# A minibinder for the Vibrio antitoxin AbiGi

The site on this target, an abortive infection system antitoxin of the AbiGi family from Vibrio, posed a mixed chemical problem. Aromatic and aliphatic side chains lay among many acidic groups and a few basic ones, so a binder had to cover nonpolar surface without stranding charges away from water. All structures here, and every gain or loss in binding, were computational estimates rather than measurements.

Target sequence: MSPKSHTLFHFTRDMEVVKFILKGGFWPRYCVEDIHWMDNKINRKVALPMVCFCDIPLSRIGEHVKFYGEFGLGMSREWAERNGLNPIMYLLPNSKLASAMKAVDLNVEKLDDESALKEMEYVLSYCKPVVGEMTINGRVETKEFFQESEWRFIPVNHNIESYLIEFEYEDARKLEEENQKTKEFTSLTLEPNDVKYIFVKKDSDIPEMIKFIQSEMDDFVSSDIKVLMSRVISLESISNDM

Starting 65-residue binder: MKRKPNYGFASPKRIRRALADMTAMLRAYRGEVSEEEYERKLAAYEDAYEYAGGTLDELYEELNQ

Predicted complex (target, then binder):
């Protein structure tokens, strides 16, 4: 069955983040991910440079925005594919598939081949458990990650670290230094025609977003900018139709 | 053995490279953070250095340059 959604969504709590993205593209910042789901005995965390999106129909974004924010962008599927975004591989913990992945990873380590190790790390960066724990509003809750239908952009570039370990990502100076490198070398760019939606929280936010587009994106073709401005929609105005 | 650090999928070689890159930052923290915070950071470096196959004597020599 063909997907019913042609749009990948990225939400945030702050309009200034949307403005930043529209002007300079998505910035792959290092995000801490728990990769211990294949081995329950040891907590394993790394920080991966990434930008995250969800592949859900517009009619189902209501619960999602509650947790992630009421400002955002809807990007075309064509843009995502052109830029090498991939859906997450969701694994059931303690399944045969999860154990097979662990076995392959261990065998790659035995080869002591830097190229093979890097490729395996990249594969693992697109893996998530079907269900896991996360902190929401200061409380640890169980979440079914599979229902978010996550897609990721994970940059590959010889000028950046492919991941950071705990004493690196917990060090504010190191983390800022590495995030600036991912901004410089791996920002995920976009053009007006790649943007299907611009979400703002309230109708009263719309004029500010329109003014921003008009004043700060004037390097693009005028007709493209007019179409982009027509993509601005408030969640307030559509809340009853979601 | 006290406890084994868990650095995700990072190898001892990768950890040793990270430590080398961060030596200057650890030295700089000496004058910028509380003694308690510095000692906590140093302890994490000590654990990582030994996990990577180094010795504490080597670490302290590097930090004292």
């Amino acid at each position: 069955m063909s997907p019913k959604s042609h749009t990948l969504f990225h939400f945030t709590r702050d309009m200034e983040v949307v403005k930043f993205i529209l002007k300079g593209g998505f910035w792959p910042r290092y995000c801490v991910e728990d990769i211990h789901w294949m081995d329950n005995k040891i907590n394993r965390k790394v920080a991966l440079p990434m930008v995250c999106f969800c592949d859900i129909p517009l009619s189902r974004i209501g619960e999602h925005v509650k947790f992630y924010g009421e400002f955002g962008l809807g990007m075309s599927r064509e843009w995502a594919e052109r830029n090498g975004l991939n859906p997450i591989m969701y694994l059931l913990p303690n399944s045969k598939l999860a154990s097979a992945m662990k076995a392959v990873d261990l065998n790659v380590e035995k080869l002591d081949d830097e190229s093979a190790l890097k490729e395996m790390e990249y594969v693992l960066s697109y893996c998530k458990p079907v269900v896991g724990e996360m902190t929401i509003n200061g409380r640890v809750e169980t979440k079914e990650f599979f229902q978010e239908s996550e897609w990721r952009f994970i940059p590959v570039n010889h000028n950046i670290e492919s991941y950071l370990i705990e004493f690196e990502y917990e060090d504010a100076r190191k983390l800022e230094e590495e995030n600036q490198k991912t901004k410089e070398f791996t920002s995920l760019t976009l053009e007006p025609n790649d943007v299907k939606y611009i979400f703002v929280k309230k109708d009263s936010d719309i004029p500010e977003m329109i003014k921003f587009i008009q004043s700060e994106m004037d390097d693009f073709v005028s007709s493209d900018i007019k179409v982009l401005m027509s993509r601005v929609i408030s969640l307030e105005s559509i809340s009853n139709d979601m | 053995m006290k406890r084994k650090p868990n650095y995700g999928f990072a190898s001892p070689k990768r950890i040793r490279r990270a430590l080398a890159d961060m030596t200057a930052m650890l030295r700089a923290y000496r004058g910028e953070v509380s003694e308690e915070e510095y000692e906590r950071k140093l302890a994490a470096y000590e654990d990582a250095y030994e996990y990577a196959g180094g010795t504490l004597d080597e670490l302290y020599e590097e930090l004292n340059q």

Each candidate was made from the parent sequence, the best design up to that point. All substitutions were in the binder.

## Helix 2 and the N-terminal loop

The Ala48 to Met candidate was built from the starting sequence and was predicted to be the weaker binder. Ala48, in helix 2, had rested against target Phe167, and with methionine there the complex could not be modelled reliably. There may have been little room for a longer side chain beside that ring.

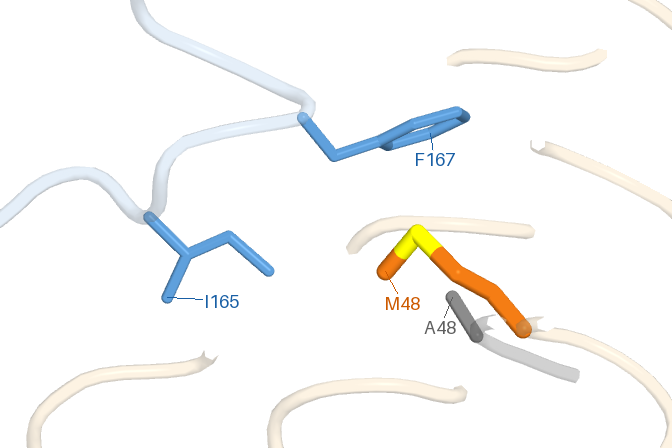
Ala48 to Met near target Ile165 and Phe167, with the old side chain gray, the new one orange and target residues blue. Each close-up shows one of several predicted models, with close polar atoms joined by dashes; only those that persist from model to model count as bonds in the text.

Carrying Phe9 to Ala together with Ala48 to Met, the binder was expected to be weaker than its parent. The loop residue Phe9 had nestled among target Ile35, Val46, Glu121 and Tyr163, a pocket that a methyl group would hardly fill. No dependable pose emerged, but Met48 alone had already had that effect, so the cost of losing the ring was unclear.

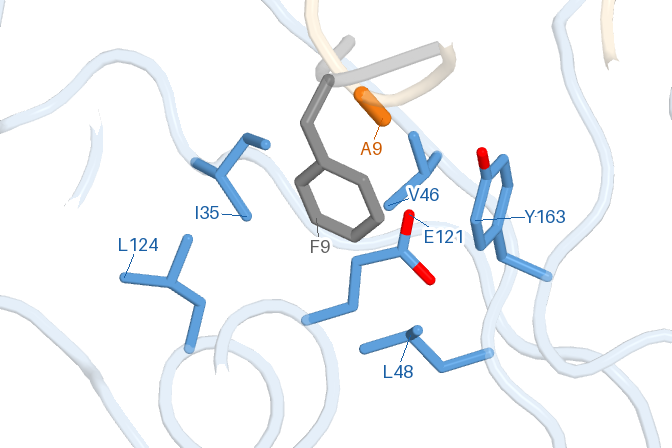
Phe9 to Ala, overlaid on the parent's pose, among target Ile35, Val46, Glu121 and Tyr163.

Per the model, combining Phe9 to Tyr, Ala10 to Gly, Glu32 to Gln and Ala48 to Ser probably impaired recognition of the target. The substitutions added hydroxyls at two nonpolar contacts, removed the methyl that met target Tyr163 and neutralized the partner of target Arg173. The binder's placement became uncertain, and no single change could be blamed.

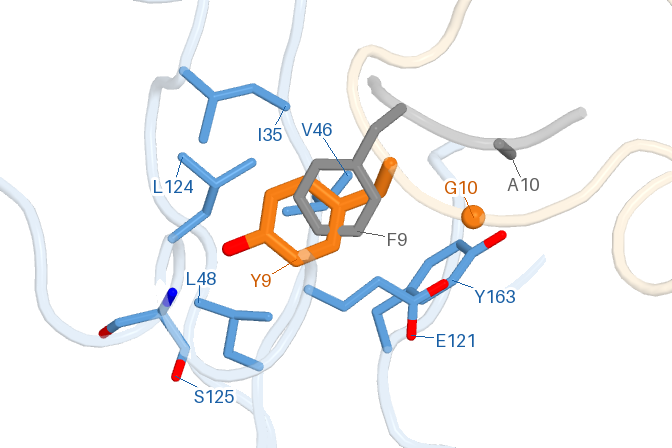
Phe9 to Tyr and Ala10 to Gly near target Ile35, Val46, Glu121 and Tyr163.

## Helix 1 and its surroundings

On the prediction, Ala18 to Tyr would make binding much weaker. Ala18 had lain against target Phe167 and Glu168, and the candidate had no convincing bound arrangement. This lone substitution suggested that helix 1 approached the target too closely here to admit a ring.

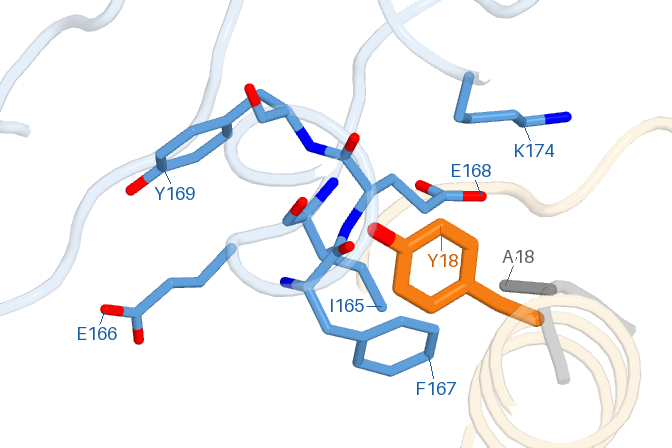
Ala18 to Tyr, overlaid on the parent's pose, beside target Phe167 and Glu168.

Gly8 to Ser, Tyr29 to Leu, Glu32 to Met and Ala48 to Arg together seemed to diminish predicted affinity sharply. Gly8 had only grazed the target around Arg44, while Tyr29 had hydrogen-bonded to target Asp171 and Glu32 had paired with target Arg173. Losing those polar groups or crowding position 48 could each have contributed, but the pose was too uncertain to tell.

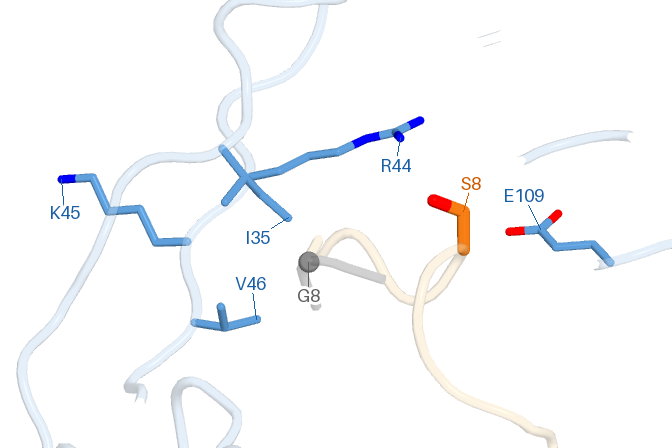
Gly8 to Ser, overlaid on the parent's pose, near target Ile35, Arg44, Lys45 and Val46.

A candidate with Asn6 to Lys, Phe9 to Met, Asp21 to Phe and Ala28 to Val came out weaker than the parent in the calculation. Asn6 had hydrogen-bonded to the backbone of target Asn43, and Ala28 had just brushed target Arg173. Removing the acid at position 21 might have eased repulsion from target Glu161, but the set also gave up the Phe9 ring and yielded no trustworthy complex.

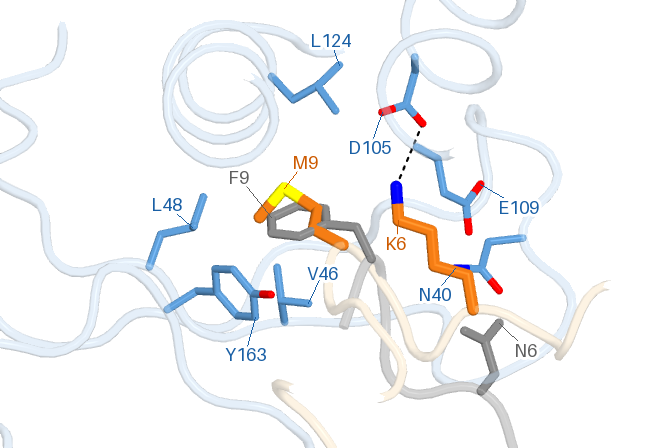
Phe9 to Met and Asn6 to Lys near target Asn40, Val46, Leu124 and Tyr163.

With Tyr7 to Trp, Arg17 to Trp, Asp21 to Arg and Met22 to Phe, the binder was predicted to be far weaker. Tyr7 and Met22 had both touched target Phe167, and Arg17 had formed a salt bridge with target Glu161. The model could not settle on a pose, perhaps because the bulky rings fitted poorly, and the positive charge at position 21 could not be judged separately.

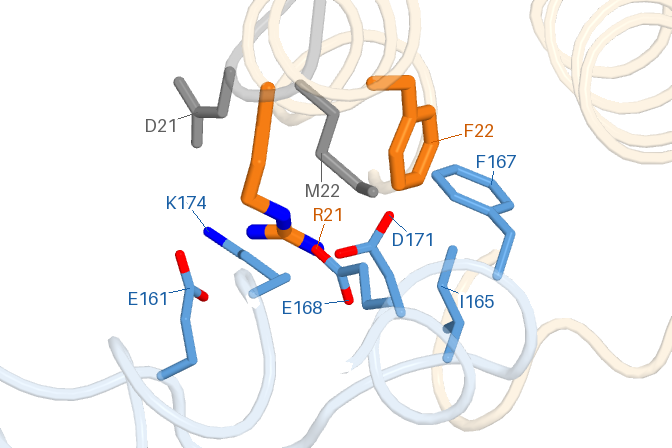
Met22 to Phe and Asp21 to Arg, overlaid on the parent's pose, near target Glu161, Phe167, Glu168 and Lys174.

## Charged contacts along the helices

Per the model, Asp21 to Glu with Lys41 to Arg greatly enhanced recognition, and this candidate became the parent sequence. The longer Glu21 reached target Lys174 to form a salt bridge, although it also sat near the like charges of target Glu161 and Glu168. Arg41, in helix 2, kept the lysine's salt bridge to target Asp171. Elsewhere, binder Phe9 gained contact with target Leu124, and binder Tyr29 lost its hold on Asp171. The added reach at position 21 was a plausible cause, but neither substitution was tested alone.

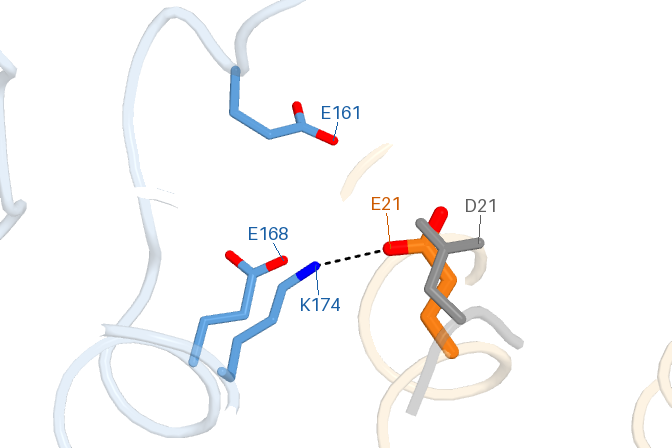
Asp21 to Glu among target Glu161, Glu168 and Lys174.

Arg14 to Asp with Glu21 to Asp would make binding far weaker, by the computed comparison. Arg14 had bridged target Glu161 and Glu168, lain against Tyr163 and hydrogen-bonded to its backbone. Asp14 instead faced the like charge of target Glu121, Asp21 had no lasting partner, and the binder shifted, losing its Arg3 and Asn6 contacts with target Glu166 and Lys45. Reversing a charge within this acidic cluster was probably costly, though the shortened residue 21 may have shared the blame.

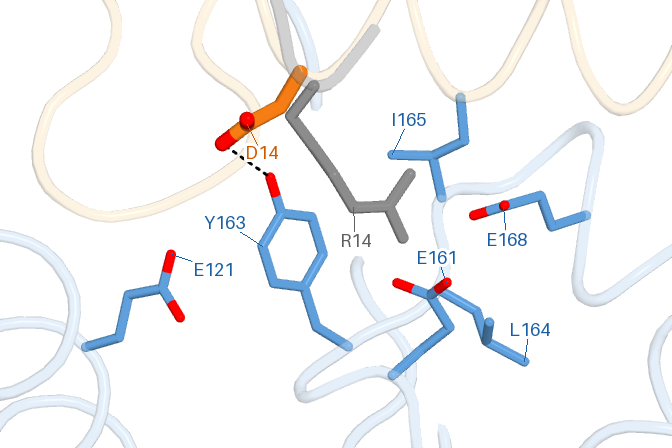
Arg14 to Asp near target Glu121, Glu161, Tyr163 and Glu168.

Arg17 to Ile with Tyr29 to Phe appeared to reduce modelled affinity greatly. Phe29 still leaned on target Arg173 as the tyrosine had, whereas Ile17 lost the salt bridge to target Glu161 and found no replacement. That pointed to position 17 as the likelier cause, without isolating it.

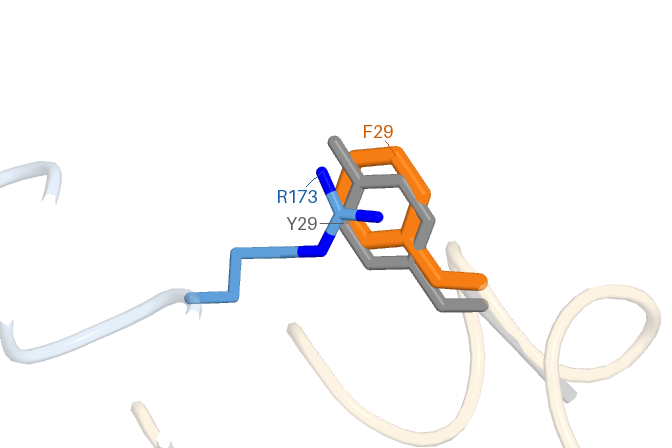
Tyr29 to Phe beside target Arg173.

The candidate combining Ala10 to Ile, Arg17 to Trp, Leu19 to Met and Glu21 to Asp was computed to be much the weaker binder. It put a branched side chain where Ala10 had met target Tyr163, altered a contact with target Phe167, and replaced the partners of target Glu161 and Lys174. No reliable pose was available to separate these effects.

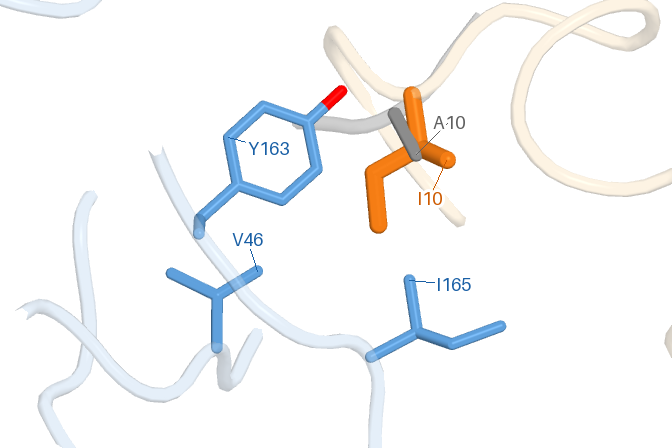
Ala10 to Ile near target Val46, Tyr163 and Ile165.

## The N-terminus and the interface rim

Carrying Arg3 to Asp, the binder was predicted to be stronger, and it became the new parent. The loop residue gave up its salt bridge with target Glu166 and settled against target Lys41, while binder Asn6 gained a hydrogen bond to Glu166. An acid may have suited the nearby lysine, but no salt bridge appeared, so the contacts only partly explained the gain.

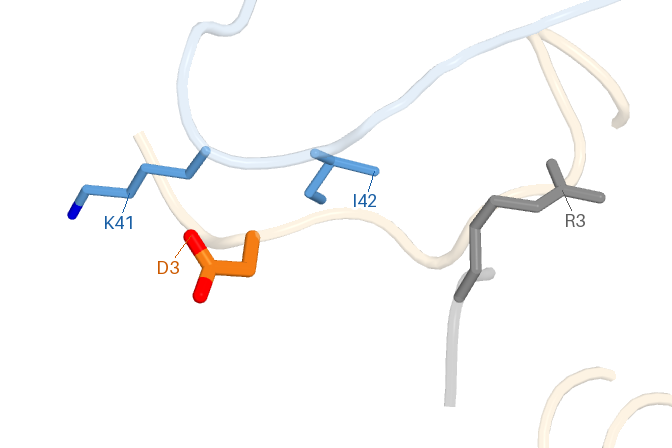
Arg3 to Asp near target Lys41 and Ile42, with the old binder overlaid on the new pose.

In the model, Met1 to Asp, Tyr7 to Met, Ala10 to Val and Tyr29 to Glu severely impaired recognition. Position 1 stayed out of contact and Glu29 gained a salt bridge with target Arg173, but the pose shifted. Residue 7 left target Phe167 for Met38, Met101, Lys102 and Asp105, and residue 10 left Tyr163 for Ile42. Binder Asn6 and Gly8 lost their original hydrogen bonds, and the loop's new contacts apparently did not compensate.

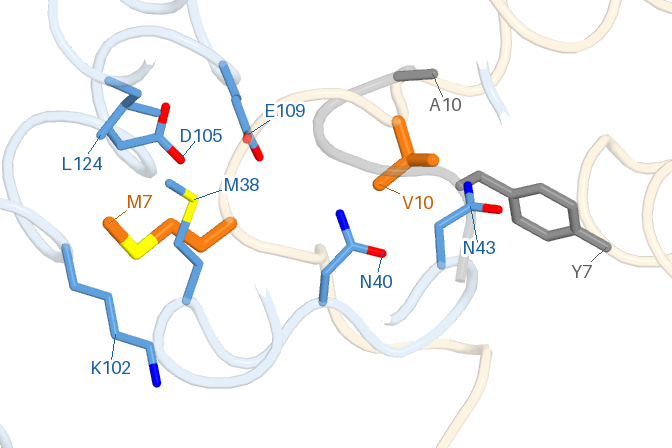
Tyr7 to Met and Ala10 to Val near target Met38, Asn40, Lys102 and Asp105, with the old binder overlaid on the new pose.

On the prediction, Leu19 to Ala, Tyr29 to His, Ala44 to Arg and Asn64 to Asp would make binding stronger, and all were carried forward. Binder Ala44 had made no steady contact, whereas the arginine formed salt bridges with target Glu166 and Glu170 and lay along Phe167. Ala19 only skimmed that ring, His29 stayed against target Arg173, and position 64 remained off the interface. Binder Asn6 lost its hydrogen bond to Glu166. The arginine, with a nonpolar stem and charged tip, was the likeliest contributor, though it was never tested alone.

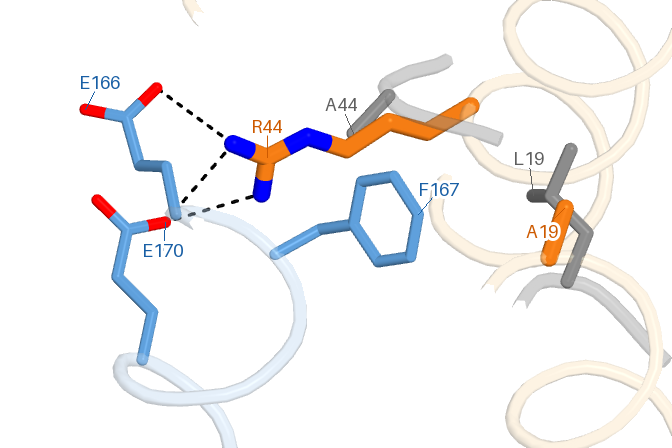
Ala44 to Arg and Leu19 to Ala near target Glu166, Phe167 and Glu170.

Phe9 to Glu, Lys13 to His, Arg17 to Leu and Tyr45 to Pro seemed to cut predicted affinity steeply. Glu9 left the nonpolar pocket and paired with target Arg44, close to the like charges of target Asp105 and Glu109. Positions 13, 17 and 45 lost touch with target Glu114, Glu161 and Phe167, respectively, and binder Gly8 lost its backbone hydrogen bond. Proline may also have disturbed helix 2.

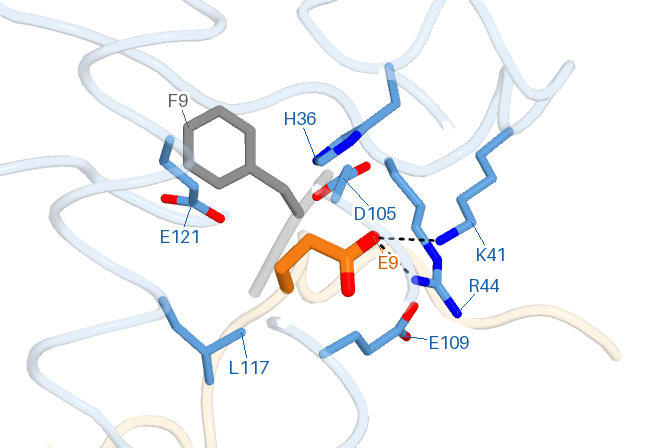
Phe9 to Glu near target His36, Arg44, Asp105 and Glu109.

## The assembled interface

The best design carried Asp3, Ala19, Glu21, His29, Arg41, Arg44 and Asp64. It had a confidently modelled interface and was predicted to bind far better than the start.

Final sequence: MKDKPNYGFASPKRIRRAAAEMTAMLRAHRGEVSEEEYERRLARYEDAYEYAGGTLDELYEELDQ

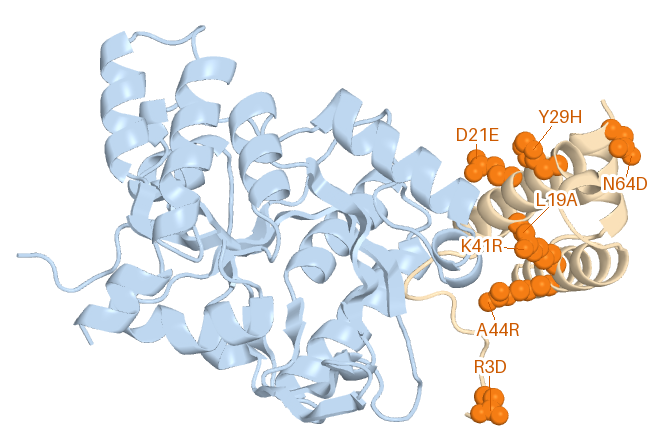
The final complex, with the target pale blue, the binder pale orange and side chains that differ from the start as orange spheres.

The predictions favored close nonpolar contact around two target aromatics. Binder Phe9 and Ala10 met Tyr163, while binder Tyr7, Ala18, Met22, Tyr45 and Ala48 surrounded Phe167. Around this core they favored long, complementary charges: binder Arg14 and Arg17 for the Glu161 and Glu168 cluster, Arg41 for Asp171, and Arg44 for Glu166 and Glu170. Binder Glu21 and Glu32 answered target Lys174 and Arg173, and aspartate was preferred to arginine at position 3.

The clearest things to avoid were bulky side chains at binder positions 18 and 48. Candidates that replaced Phe9, Ala10, Arg14 or Arg17 also fared worse in the predictions, though always alongside other substitutions.